The target was peptide methionine sulfoxide reductase MsrB from Photorhabdus laumondii subsp. laumondii.

Target sequence: MAKHPEVSLYKELTDIQRHVTQNAGTEPPFSGKLLHNKKSGVYHCLCCEQPLFMSGTKFDSGCGWPSFYQPATHDAVQYLDDDSHNMHRIEVRCGHCNAHLGHVFPDGPQPTGERFCINSAALSFTDENTGEKTVG

Starting nanobody, numbered sequentially along the chain: QWQLVESGGGLVQAGGSLRLSCTASGFTVGDQWDGWYRQTAGNEREWVAFILDDGLTLYADSVKGRFTISRDNAKNTVYLQMNSLKPEDTAVYYCATVDFYVLEIASWGQGTPVTVSS

Here is the predicted structure of the unmutated complex.
């Protein structure tokens, strides 16, 4: 098992943030602060502030988690096979600090056909118009 | 195919307790993630409590220490024990099951209303 990423930037994690980032957990659906966020800006890794997703790739999947069809850059995220529970899924981690983010599925919209199903509790968001930061 | 039926709602005085039940058919609750949500008129459903397939429980801050989610696999039932009830707990309570393989809500119950009077 690979080591969990160091979470030196966010020492006072909530229980849900710890569950997600430290224990590779999944937040309850429809619980995330950033789920319904429609503001323009950048979604960053909560743990290391790596830019992960642009608001322009966020879409309403109806699944209960923030969903994106594309990462901000090719290297923003990394992918690991997840064979837990006798099934194959693709885990998505931060490309810089290796924090768990969520999973990617092949049922997403054009142009990529991908749905990055990302825990709000693994993200922070910076509003491009005001600079205001929201923790997920 | 997958069905959830809530029961146990009703009218209770502030400071009182109530136990909600959610019985599943068409699947086994211990093999999935299950949760309780609540909704007041004109608002989105709010997450309340969640239990994972391995038994880990999670709670919204507003209910920590007062509510307990549990599961009885033999009865295929998920419970929400609500103690120290407050008027702001008044809502329709829904149980939900998550298909964690594709990360989607697989089923919602029809809801059971809870009213907490002061």
């Amino acid at each position: 098992m690979a080591k969990h990423p160091e979470v030196s930037l966010y020492k006072e994690l909530t229980d849900i943030q710890r569950h997600v980032t430290q224990n590779a957990g999944t937040e309850p659906p429809f619980s995330g602060k950033l789920l319904h966020n429609k503001k323009s800006g950048v979604y960053h890794c909560l743990c290391c502030e790596q830019p992960l997703f642009m608001s322009g790739t966020k879409f309403d999947s109806g699944c209960g988690w923030p969903s994106f069809y594309q990462p901000a850059t090719h290297d923003a995220v990394q992918y690991l096979d997840d064979d837990s529970h006798n099934m194959h899924r693709i885990e998505v981690r931060c490309g810089h600090c290796n924090a768990h983010l969520g999973h990617v599925f092949p049922d997403g919209p054009q142009p990529t056909g991908e749905r990055f199903c990302i825990n709000s509790a693994a993200l922070s968001f910076t509003d491009e118009n005001t600079g205001e930061k929201t923790v997920g | 195919q997958w069905q959830l039926v809530e029961s146990g709602g009703g009218l209770v005085q502030a400071g009182g307790s109530l136990r909600l039940s959610c019985t599943a058919s068409g699947f086994t609750v211990g093999d999935q993630w299950d949760g309780w949500y609540r909704q007041t008129a004109g608002n989105e459903r709010e997450w309340v409590a969640f239990i994972l397939d391995d038994g880990l429980t999670l709670y919204a801050d507003s209910v920590k220490g007062r509510f307990t989610i549990s599961r009885d696999n033999a009865k295929n039932t998920v419970y929400l024990q609500m103690n120290s009830l407050k008027p702001e707990d008044t809502a329709v309570y829904y149980c939900a099951t998550v298909d964690f393989y594709v990360l989607e809500i697989a089923s919602w119950g029809q809801g059971t209303p809870v009213t907490v009077s002061s």

All structures, and every verdict on whether binding rose, fell or held, were computed rather than measured.

The first mutant changed the binder's Val102 to Asp and Ile105 to Val, both in CDR3. Val102 had hydrogen-bonded through its backbone to target Arg115, and Ile105 had rested on target Pro29 and Phe30. When it came to this pair, predicted binding got worse. No reliable bound structure emerged, so contacts could not explain the loss, and the starting sequence remained the working design.

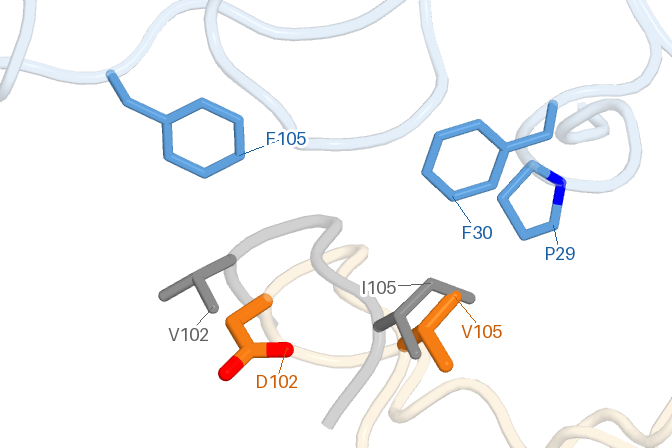
Val102 to Asp and Ile105 to Val, with old side chains gray, new ones orange, and target Pro29, Phe30 and Phe105 blue. Here and below, any dashes link polar atoms that lie close in one sampled model; the text counts only contacts that most of the models share.

In CDR2, Phe50 to Ile was paired with Leu58 to Asn. Phe50 had covered target Pro28 and Pro29, and Leu58 had touched target His19 and Pro28. The resulting mutant was predicted to bind about as tightly as the working design and was not kept. Ile50 reached only Pro28, Asn58 had no lasting partner, and binder Lys64 lost its salt bridge to target Asp15. New packing elsewhere, against target Phe30, His36 and His103, may have compensated.

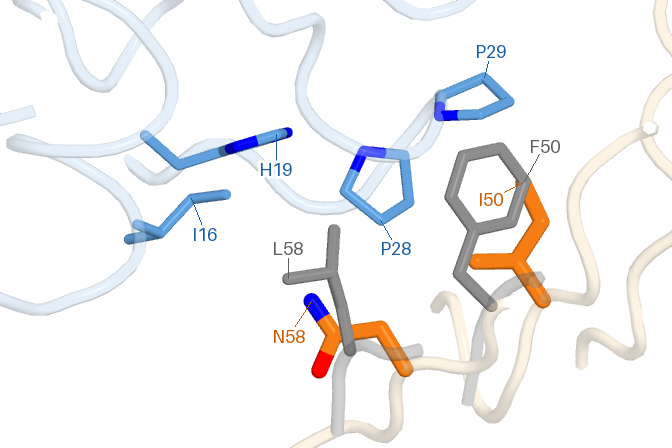
Phe50 to Ile and Leu58 to Asn, with target Ile16, His19, Pro28 and Pro29.

Asp53 to Ile replaced a CDR2 residue that hydrogen-bonded to target His85. Judged against the working design, it conferred diminished binding in the prediction. The mutant could not be placed with confidence, but an isoleucine side chain cannot hydrogen-bond, a plausible reason for the loss.

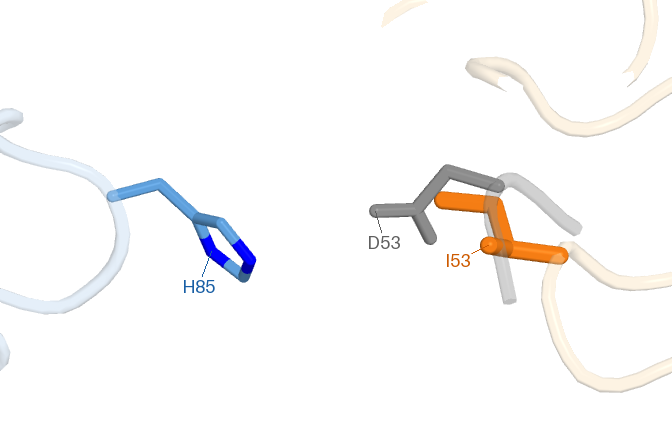
Asp53 to Ile, with target His85.

The next mutant combined Leu58 to Gln in CDR2 with Val98 to Ile in CDR3. Leu58 had lain against target His19 and Pro28, and Val98 against target Pro29. These changes yielded a binder expected to hold more loosely. Its placement was uncertain, and added polarity at one site could not be separated from added bulk at the other.

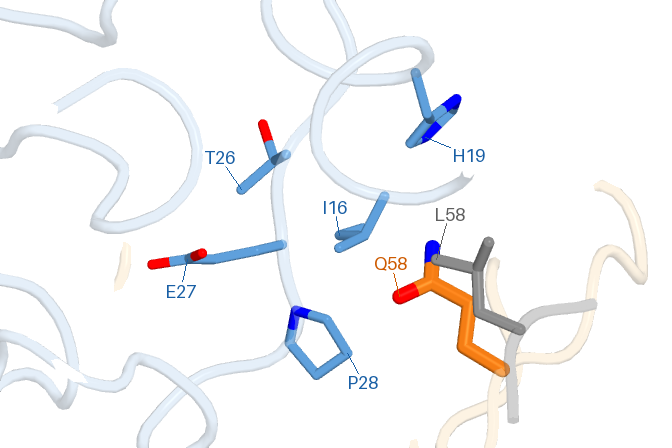
Leu58 to Gln, with target Ile16, His19, Thr26, Glu27 and Pro28.

Val102 to Thr altered only the CDR3 residue whose backbone bonded to target Arg115. Predicted affinity after this change was reduced, and there was no dependable structure to show why. Threonine is shaped like valine but trades a methyl for a hydroxyl, which suggested that polarity was unwelcome here.

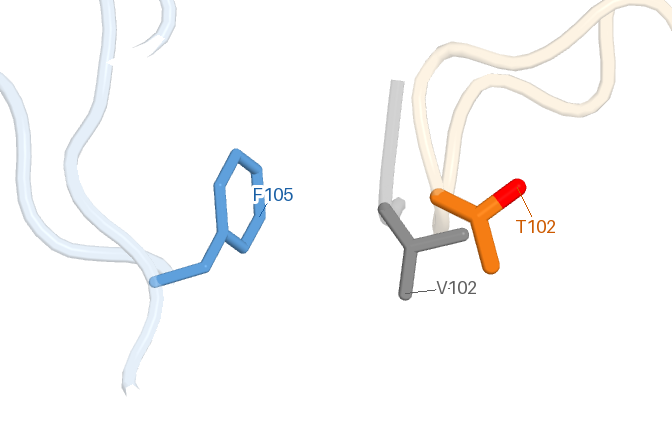
Val102 to Thr, with target Phe105.

Leu103 to Val and Ile105 to Thr shortened two CDR3 side chains. Leu103 had nestled against target Trp65, Phe105 and Cys117, and Ile105 against target Pro29 and Phe30. For this pair, modelled binding stayed about where it was, and neither change was kept. Val103 only grazed target Cys63, Asp107 and Arg115, while Thr105 made no consistent contact. The binder shifted, losing backbone bonds to target Arg89 and Arg115, and its Leu52 took over from Leu58 against target His19. The contacts did not explain why so much loss was tolerated.

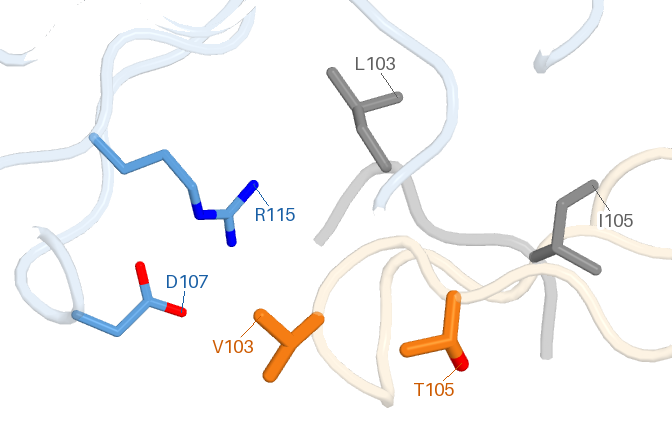
Leu103 to Val and Ile105 to Thr, with the old binder overlaid on the new pose beside target Asp107 and Arg115.

Leu52 to Tyr changed a CDR2 residue that only brushed target His19 in the working design. The result was predicted to be a far tighter binder, and it became the working design. Tyr52 pressed against His19 and hydrogen-bonded both to it and to the backbone of target Thr26. The longer aromatic side chain probably spanned a gap, bringing a hydroxyl to polar groups that leucine could not engage.

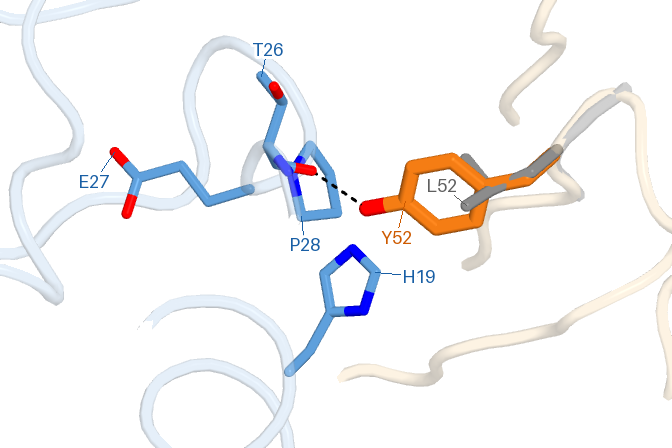
Leu52 to Tyr, with target His19, Thr26, Glu27 and Pro28.

Ile105 to Trp enlarged the CDR3 residue lying on target Pro29 and Phe30. Compared with the working design, it weakened predicted binding. Trp105 kept both contacts, reached target Cys63 and hydrogen-bonded to the target backbone at Gly62 and Cys63. These gains did not account for the outcome, although fitting in the bulky ring may have carried a cost.

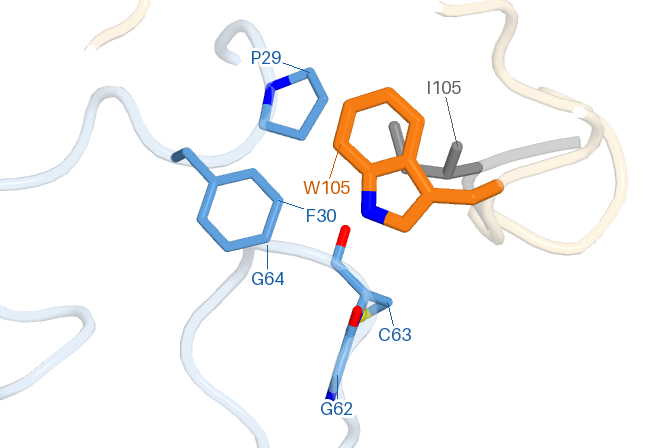
Ile105 to Trp, with target Pro29, Phe30, Gly62, Cys63 and Gly64.

Tyr52 to Thr came together with Val102 to Leu. Tyr52 had engaged target His19 and Thr26, and the Val102 backbone had bonded to target Arg115. Applied to this binder, the pair yielded far looser computed binding. Leu102 preserved the backbone bond, whereas Thr52 had no stable hold on the target. Threonine was probably too short to stand in for tyrosine, though this mutant alone could not apportion the loss.

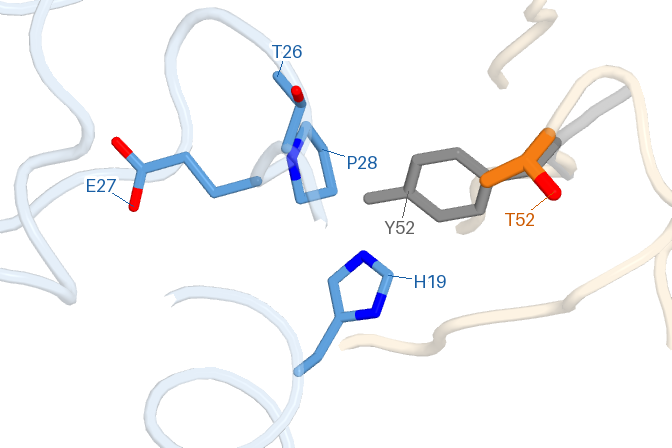
Tyr52 to Thr, with target His19, Thr26, Glu27 and Pro28.

Phe100 to Asp put a charge at a CDR3 position whose backbone bonded to target Arg89. Expected affinity afterward was essentially unchanged, and Phe100 stayed. Asp100 made the same bond, as nearly any backbone could, suggesting that the ring had contributed little.

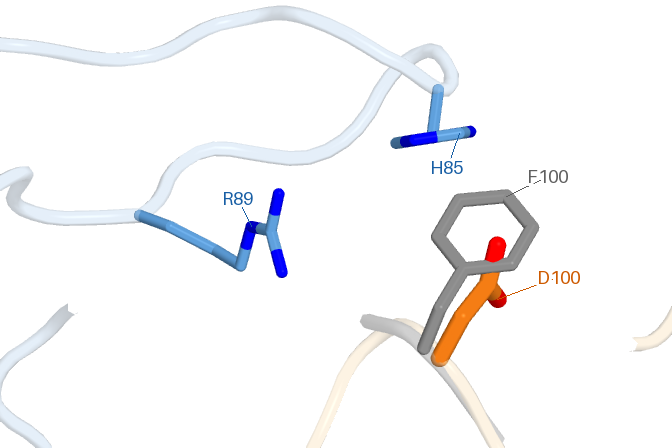
Phe100 to Asp, with target His85 and Arg89.

Val102 to Leu was then made alone, at the backbone link to target Arg115. In this case, predicted binding held about level, and valine was retained. The link survived, and binder Phe100 gained contact with target His85. A larger nonpolar residue thus seemed acceptable, pointing to Tyr52 to Thr as the source of the earlier pair's large loss.

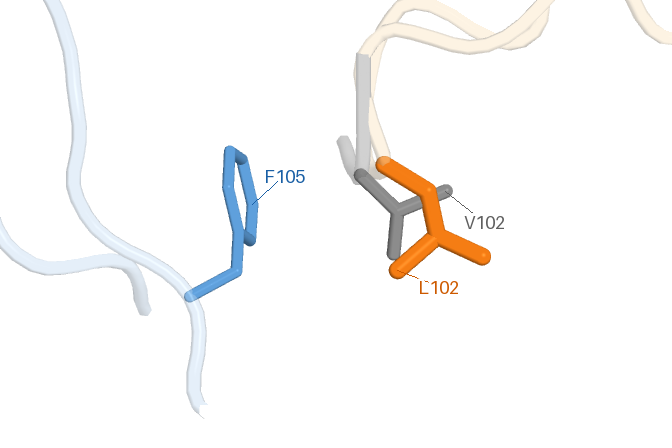
Val102 to Leu, with target Phe105.

Another CDR3 mutant joined Phe100 to Ile with Glu104 to Arg. Phe100 had offered its backbone bond to target Arg89. Glu104 had touched target Cys63 and formed a salt bridge with target Arg115, while sitting near the target's similarly charged Asp107. The resulting binder was modelled as tighter than the working design, and both changes were carried forward.

Ile100 kept the backbone bond and added packing against target His85 and Met87. Arg104 leaned on Cys63 and Arg115 and reversed the charge pairing, bridging to Asp107 while lying near the positive Arg115. Binder Asp53 gained a hydrogen bond to His85 and the Leu103 backbone one to Arg115, although Tyr52 let go of target His19. Better packing, the new salt bridge or both could have been responsible.

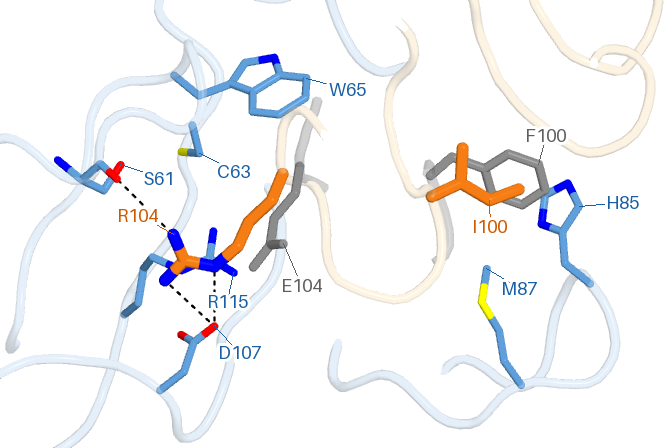
Phe100 to Ile and Glu104 to Arg, with target Ser61, Cys63, Trp65, His85, Met87, Asp107 and Arg115.

Phe50 to Asp replaced the CDR2 ring covering target Pro28 and Pro29. Judged against the working design, it conferred poorer predicted binding. Asp50 touched only Pro28, and the binder's framework Tyr37 lost its hydrogen bond to the Pro29 backbone. Isoleucine had also given up Pro29 in a tolerated pair, so the likelier problems were a charge against nonpolar prolines and the lost bond.

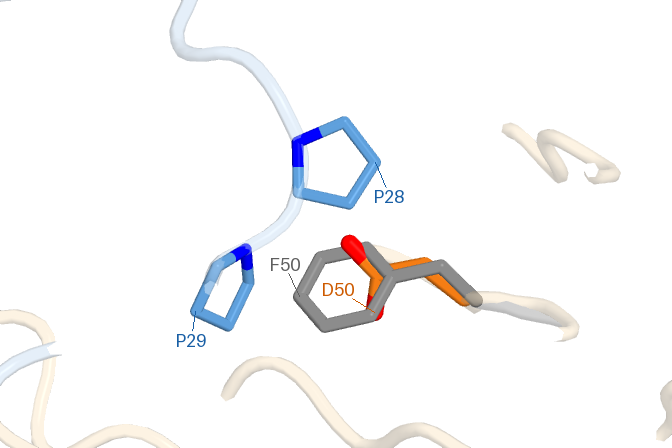
Phe50 to Asp, with target Pro28 and Pro29.

Tyr101 to Ala trimmed a CDR3 residue that rested on target Met87. This change yielded a binder predicted to be tighter, which became the working design. Ala101 still touched Met87, so the contacts left the gain unexplained. Perhaps a methyl group sufficed and the ring had been awkward to accommodate.

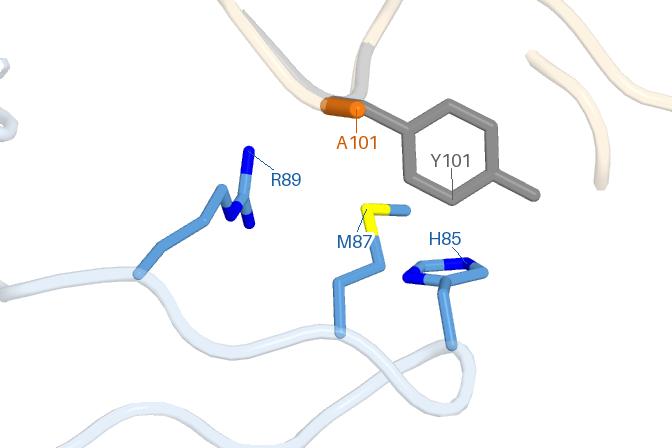
Tyr101 to Ala, with target His85, Met87 and Arg89.

Leu103 to Asp changed the CDR3 residue seated among target Trp65, His103, Phe105 and Cys117, with its backbone bonded to target Arg115. Computed affinity after the change was reduced. Asp103 kept all of these except His103 and added a salt bridge to target Arg89. Stripping water from a carboxylate in such aromatic surroundings probably cost more than the bridge repaid.

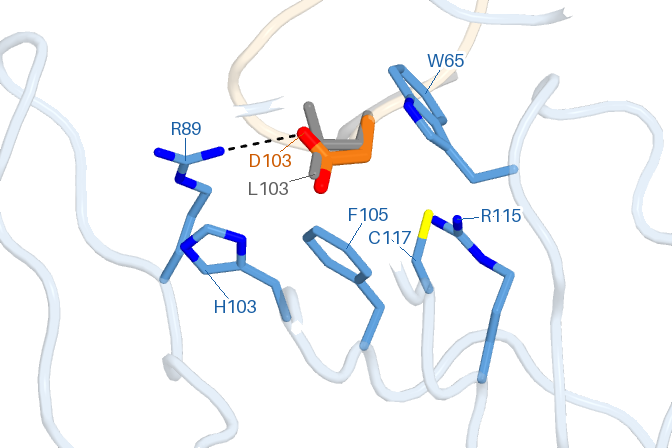
Leu103 to Asp, with target Trp65, Arg89, His103, Phe105, Arg115 and Cys117.

Val102 to Ile added a carbon to the residue whose backbone bonded to target Arg115. With this change, predicted binding stayed roughly where it was, and valine remained. Ile102 made the same bond, consistent with a position that accepted several aliphatic shapes.

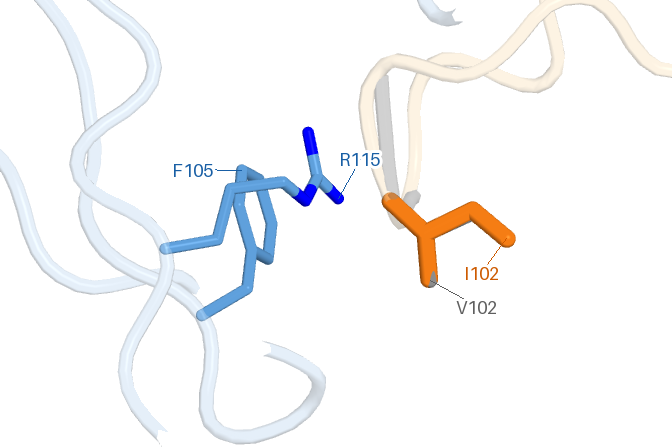
Val102 to Ile, with target Phe105 and Arg115.

The best design overall carried Leu52 to Tyr, Phe100 to Ile, Tyr101 to Ala and Glu104 to Arg. It was predicted to bind far better than the starting nanobody, with a confidently modelled interface.

Final sequence: QWQLVESGGGLVQAGGSLRLSCTASGFTVGDQWDGWYRQTAGNEREWVAFIYDDGLTLYADSVKGRFTISRDNAKNTVYLQMNSLKPEDTAVYYCATVDIAVLRIASWGQGTPVTVSS

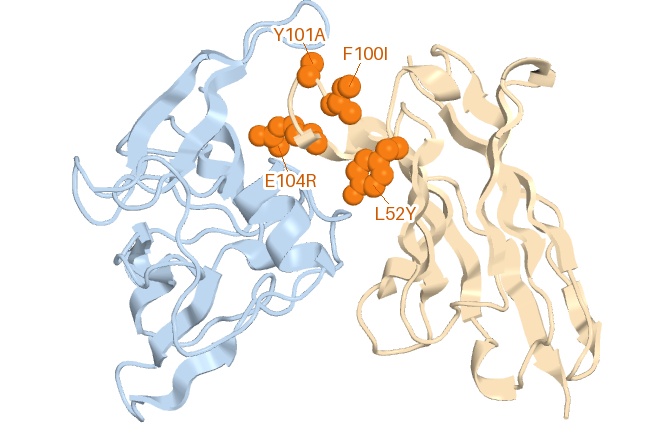
The whole final complex, with the target pale blue, the binder pale orange and the side chains that differ from the start as orange spheres.

Taken together, the predictions favored covering the target's loop from Thr26 to Ser31 with aromatic and aliphatic side chains, supplied by binder Trp33, Tyr37, Trp47, Phe50, Leu58, Val98, Ile105 and Trp108. In CDR2 they also favored hydrogen-bonding residues: above all Tyr52, reaching the backbone of target Thr26, and Asp53, facing target His85.

In CDR3, they favored backbone bonds from positions 100, 102 and 103 to target Arg89 and Arg115, with a small residue at 101, an aliphatic one at 102 and leucine at 103 against the target's aromatic patch. Ile100 and Arg104 were favored as a pair, meeting target Met87 and Asp107 respectively. The binder choices to avoid were aspartate at 50 or 103, isoleucine at 53, threonine at 52, a polar residue at 102 and tryptophan at 105, even where the model drew new hydrogen bonds or a salt bridge.